Client: The surface my minibinder covers is a stretch of exposed strands on a TonB-dependent receptor from Segetibacter, with hydrophobic side chains flanked by charged ones.

The target sequence: MAIISGIVKDARSKTPLNEAVVTLSSSAFQGQKFALTDSTGMYSVRNLPAGNYKIAFEMEGYEKFTQENIALQPGMSLGVSFEMVKARKSKDKKIKQENENVITIKKDEN

The starting binder, 69 residues long: DKEDFEFKQSIKDLNALLASASSYTKFGDQDVYKIDFKGTPVPIILRDGKAFIKYEGKVFKRPYKEEKN

Consultant: On the target, that patch is V21, F34 and L36, bordered by E19, K33, E58 and K64. Every structure and binding effect we discuss is computed, and none is measured. Each mutant carries substitutions in the binder and is compared with the template, the best design so far.

Client: What happens with F27Y, I44P and F52L? F27 in strand 1 touches target K33, I44 in strand 3 has no lasting contact, and F52 in strand 4 lies against target E19 and L36.

Consultant: The modelled interface deteriorates, and the binder cannot be placed reliably. Proline may disrupt the strand, since it lacks a backbone NH, but its effect is not isolated.

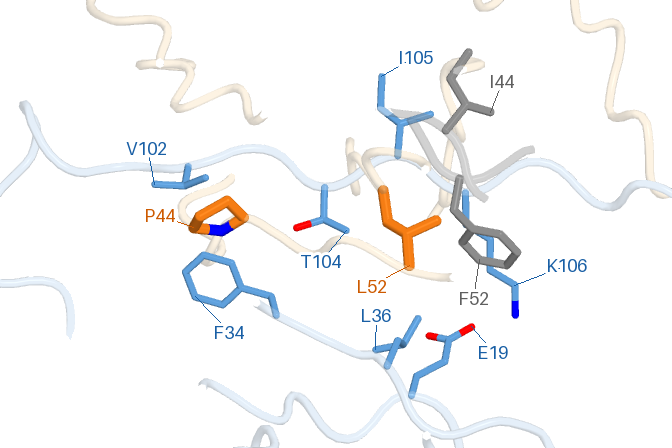
F52L and I44P, with old side chains gray, new ones orange, and target residues including E19, F34 and L36 blue. Throughout, dashed lines are the polar contacts of just the one model drawn; the text goes by what most predictions agree on, which may be fewer bonds.

Client: And R47Y, F52L and K54R? R47 in strand 3 touches target L36 and hydrogen-bonds to the T37 backbone. K54 in strand 4 hydrogen-bonds to target T23, touches F34 and forms a salt bridge with E58.

Consultant: This mutant comes out behind in the prediction. Its placement is too uncertain to show which contacts survive.

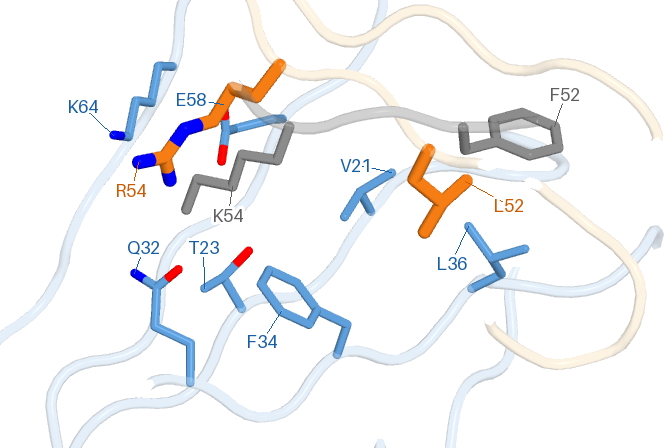
K54R and F52L beside target T23, F34, L36 and E58.

Client: What about K54I, G57E and V59N? Besides K54, these replace a loop glycine that grazes target E58 and K64, and a strand 5 valine resting on target V21 and E58.

Consultant: They are expected to hurt, and no dependable pose emerges. Removing a positive charge and adding a negative one near target E58 could be unfavorable.

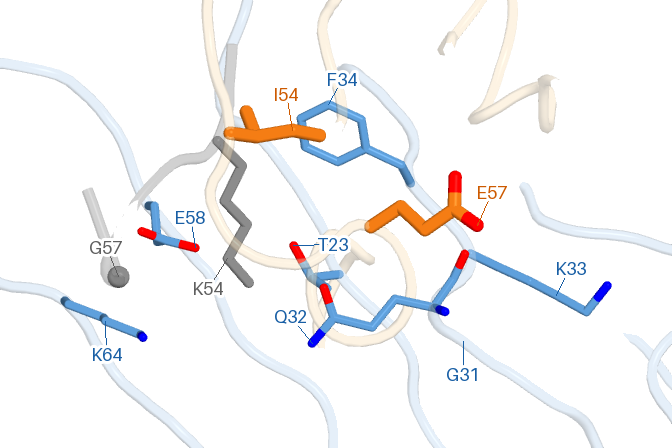
K54I and G57E, laid onto the template's pose, near target T23, F34, E58 and K64.

Client: How do F27Y, K34G and F52M fare? The phenylalanines meet target K33, E19 and L36, while binder K34 in strand 2 has no regular partner.

Consultant: The combination is predicted to be deleterious. With the pose unresolved, I can only suggest that glycine loosens the strand or that the F52 ring is missed.

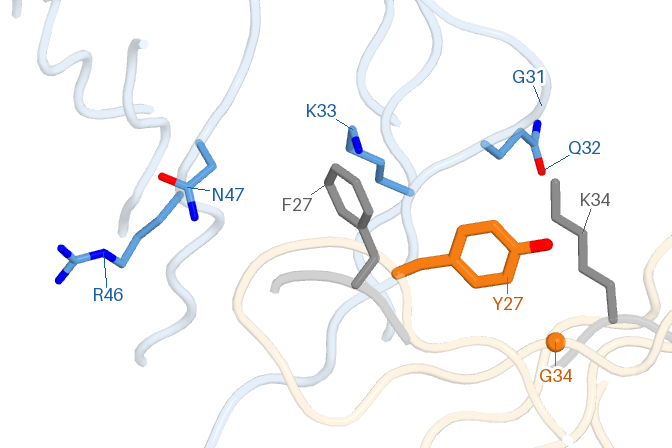
F27Y and K34G, overlaid on the template's pose, near target Q32 and K33.

Client: Suppose we make F27V, F52L and V59A, where the old side chains cover target K33, E19, L36, V21 and E58?

Consultant: That mutant is predicted to bind more weakly, with no trustworthy placement. Each side chain shrinks, so it probably buries less surface.

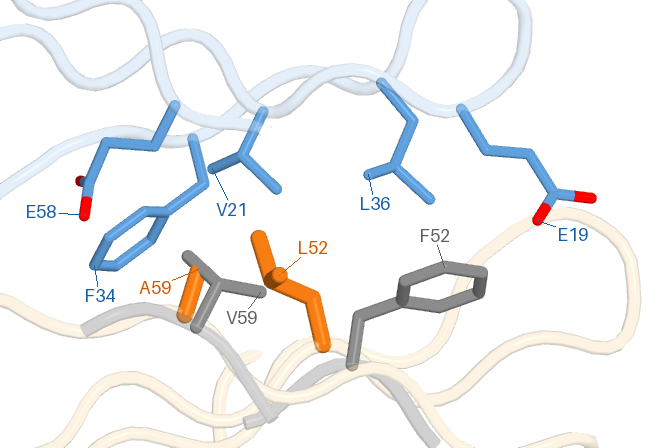
F52L and V59A with target E19, V21, L36 and E58.

Client: What does G57Y do alone, where the glycine just brushes target E58 and K64?

Consultant: It is expected to hurt. The pose is uncertain, but the loop may need glycine's backbone freedom or lack room for a ring.

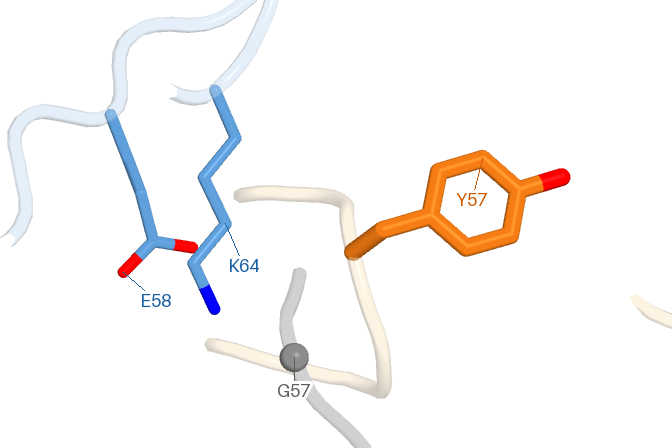
G57Y near target E58 and K64.

Client: And K61L, replacing the strand 5 lysine that pairs with target E19?

Consultant: The modelled interface deteriorates, so the starting design remains the template. No reliable contacts can be read, but leucine cannot form that salt bridge, which suggests the charge matters.

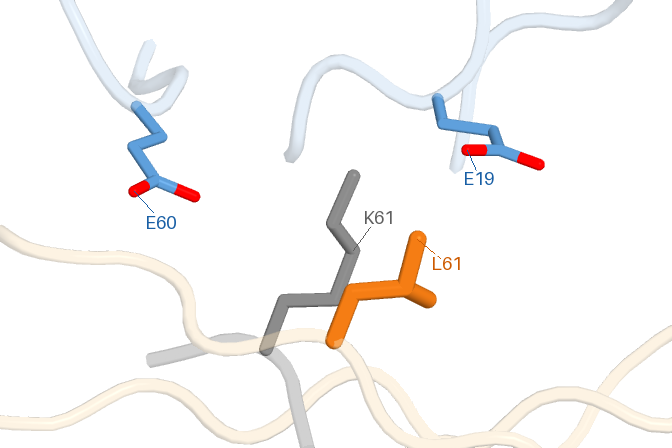
K61L beside target E19 and E60.

Client: What of D1S, F27Q and P43I? D1 is at the terminus without a stable contact, F27 leans on target K33, and P43 in strand 3 touches target F34.

Consultant: This mutant comes out ahead in the prediction and becomes the template. Q27 hydrogen-bonds to the backbone of target Q32 and F34, and I43 keeps the F34 contact. Binder Q30, F52 and K61 gain contacts with target F34, V21 and E60 respectively, while I45 loses target L36 and R47 its bond to target T37. Glutamine's hydrogen bonds and isoleucine's preference for strands could each contribute.

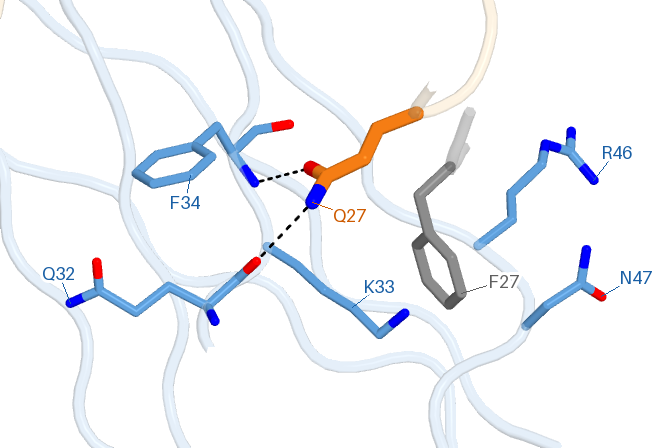
F27Q with target Q32, K33 and F34.

Client: How about Q30L? That strand 2 glutamine now hydrogen-bonds to the backbone of target F34.

Consultant: It is predicted to bind much more tightly, and is carried forward. L30 lies against target F34 and L36. Covering those hydrophobic side chains is apparently worth more than a hydrogen bond for which water competes.

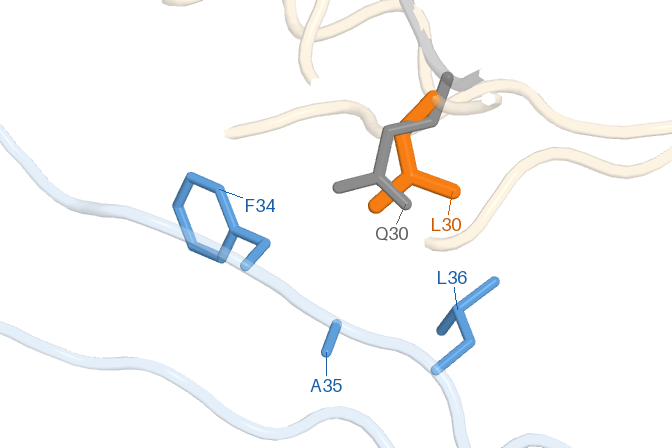
Q30L against target F34, A35 and L36.

Client: What follows from V32K, I43V and K54L? V32 in strand 2, I43 and K54 all touch target F34, and K54 also pairs with target E58 while sitting near the like charge of K64.

Consultant: Together they are predicted to be deleterious. K32 and V43 still touch target F34, K32 bonds to the target Q32 backbone, and L54 meets target V21 and E58. Binder Q27 loses its own bond to that backbone. A charge and a smaller side chain may suit the F34 ring less well.

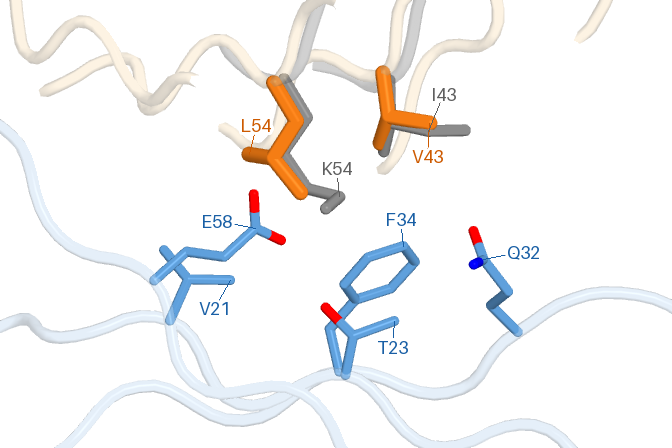
K54L and I43V among target V21, F34 and E58.

Client: And K54L with P63K and E67V? K54 has those same partners, while P63 and E67 in strand 5 have no persistent target contact.

Consultant: The modelled interface improves, and all three enter the template. The pose shifts, and strand 5 pairs with a strand near the target's C-terminus: K63 makes backbone hydrogen bonds with target I103, and V67 with target I105 and K107. Their side chains cover target V102, T104 and K106, and binder L14 and N15 in helix 1 also reach this strand. L54 again touches target V21 and E58. Replacing proline frees a backbone NH and valine favors strands, which plausibly encourages the pairing, though no substitution is isolated.

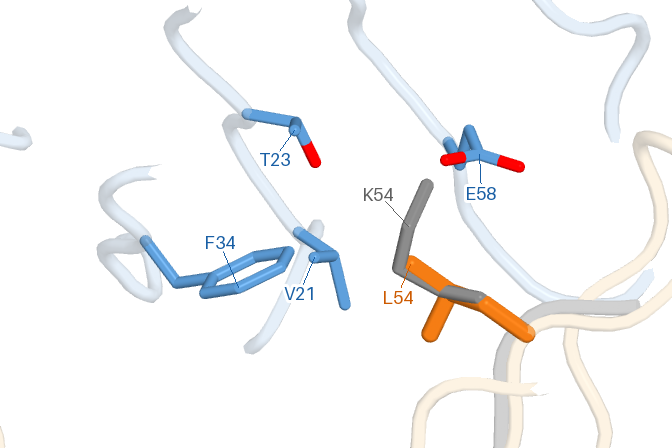
K54L near target V21, T23, F34 and E58, with the old binder laid onto the new pose.

Client: What about A19K, at a helix 1 position with no steady hold on the target?

Consultant: It is predicted to be neutral, and the template keeps alanine. The lysine finds no lasting partner either.

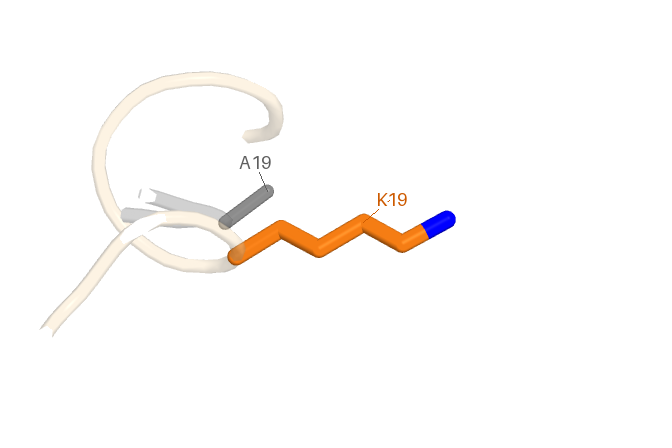
A19K, with no target residue close enough to draw.

Client: How do E3L, S10I and F60I compare? E3 and S10 in helix 1 lack stable contacts, and F60 in strand 5 only skims target E60.

Consultant: They are expected to help, and are kept. I60 rests against target E60 as binder V59 loses that contact, and binder I11 reaches target I103. L3 and I10 still do not engage the target, so any contribution from them is probably indirect.

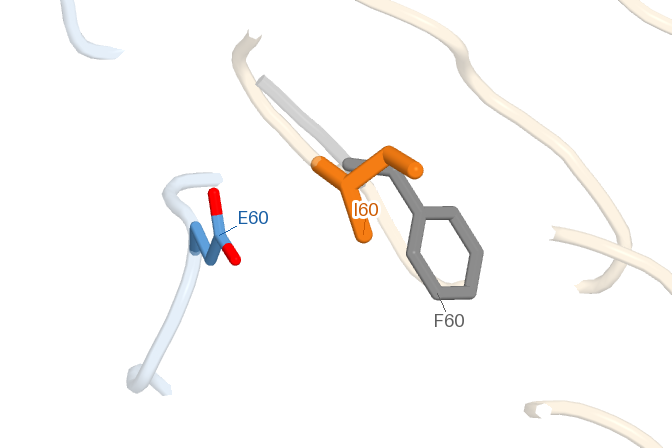
F60I beside target E60.

Client: Consider L30M, I43P and K63P. L30 covers target F34 and L36, I43 touches F34, and K63 meets target V102 and the I103 backbone.

Consultant: That mutant comes out far behind in the prediction. M30 and P43 still touch target F34, but P63 disengages, the pose shifts, and helix 1 loses contacts with target I103 and I105. This fits proline interrupting the strand pairing, although the other substitutions may share the blame.

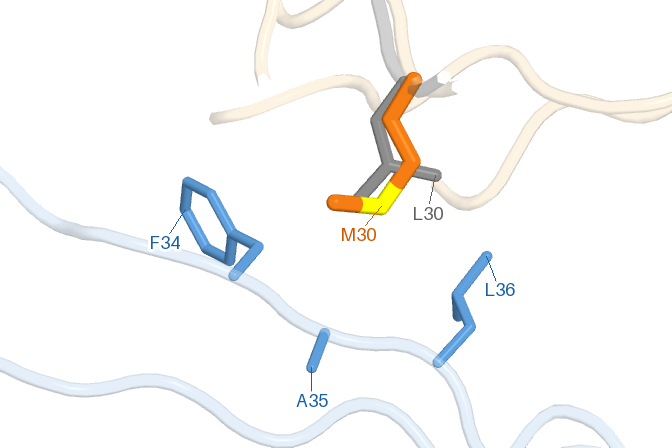
L30M with target F34, A35 and L36.

Client: What happens with D4P, Q27E and I43L? D4 in helix 1 has no regular partner, Q27 bonds to the backbone of target Q32 and F34, and I43 sits against F34.

Consultant: The modelled interface deteriorates sharply. E27 touches target K33 and keeps the bond to F34 but not Q32, while L43 still meets F34. Glutamate cannot donate hydrogen bonds as glutamine does, and proline may disturb the helix, but the contacts do not explain so large a loss.

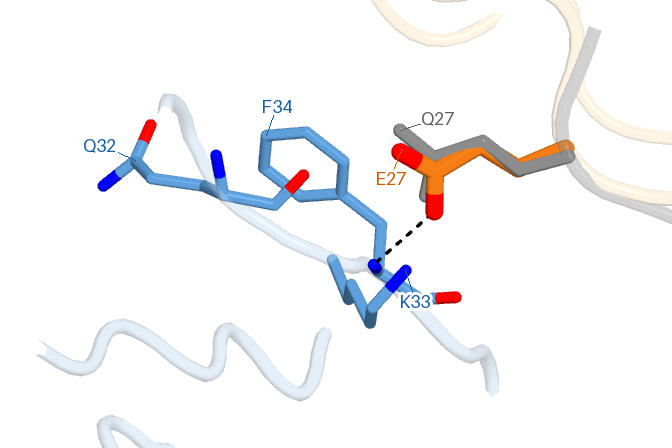
Q27E near target Q32, K33 and F34.

Client: And F52L, G57S and K63R? F52 spans target E19, V21 and L36, G57 grazes target E58 and K64, and K63 engages target V102 and I103.

Consultant: This mutant is predicted to bind far more weakly. L52 loses target E19, R63 keeps its backbone pairing but leaves target V102, and S57 remains peripheral. Binder I11, L46 and I60 lose contacts too. Every mutant replacing F52 falls behind, which suggests the ring matters, but it is never replaced alone.

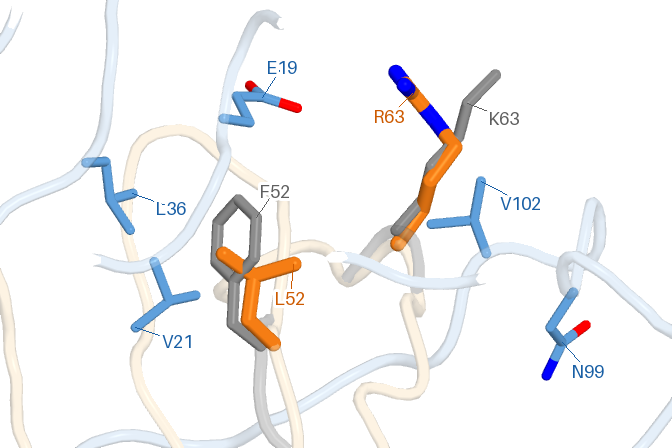
F52L and K63R with target E19, V21, L36 and V102.

Client: Which design is best overall?

Consultant: The template carrying D1S, E3L, S10I, F27Q, Q30L, P43I, K54L, F60I, P63K and E67V. It comes out far ahead of the start in the prediction, with a confidently modelled interface.

Its sequence: SKLDFEFKQIIKDLNALLASASSYTKQGDLDVYKIDFKGTPVIIILRDGKAFILYEGKVIKRKYKEVKN

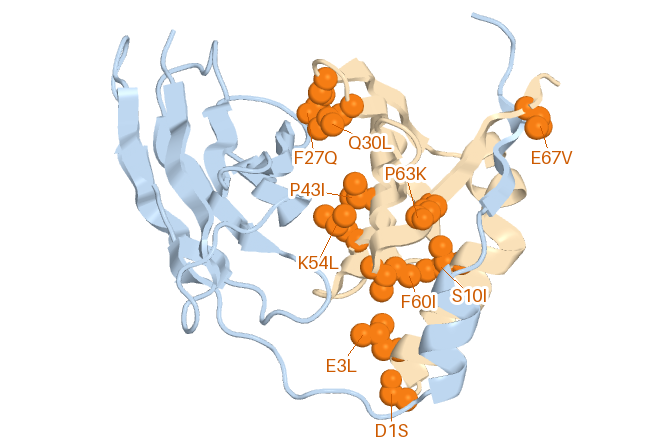
The final complex, with the target pale blue, the binder pale orange and side chains that differ from the start as orange spheres.

Client: So what does this target want from a binder?

Consultant: The predictions favor hydrophobic cover for target V21, F34 and L36, supplied by binder L30, V32, I43, I45, F52 and L54, with the clearest evidence for leucine at 30. Around that patch they favor polar partners: binder Q27 for the target's backbone, and positive side chains at 47, 50 and 61 for target E19.

They also favor a binder strand, through positions 63, 65 and 67, that pairs with the backbone of target I103 to K107, while hydrophobic binder I11, L14, L18, L46 and Y64 cover target I103 and I105.

They argue against leucine at binder position 61 and tyrosine at 57. Less directly, because those substitutions come in groups, they disfavor prolines in the strands, charges at 27 or 32, and giving up the aromatic ring at 52.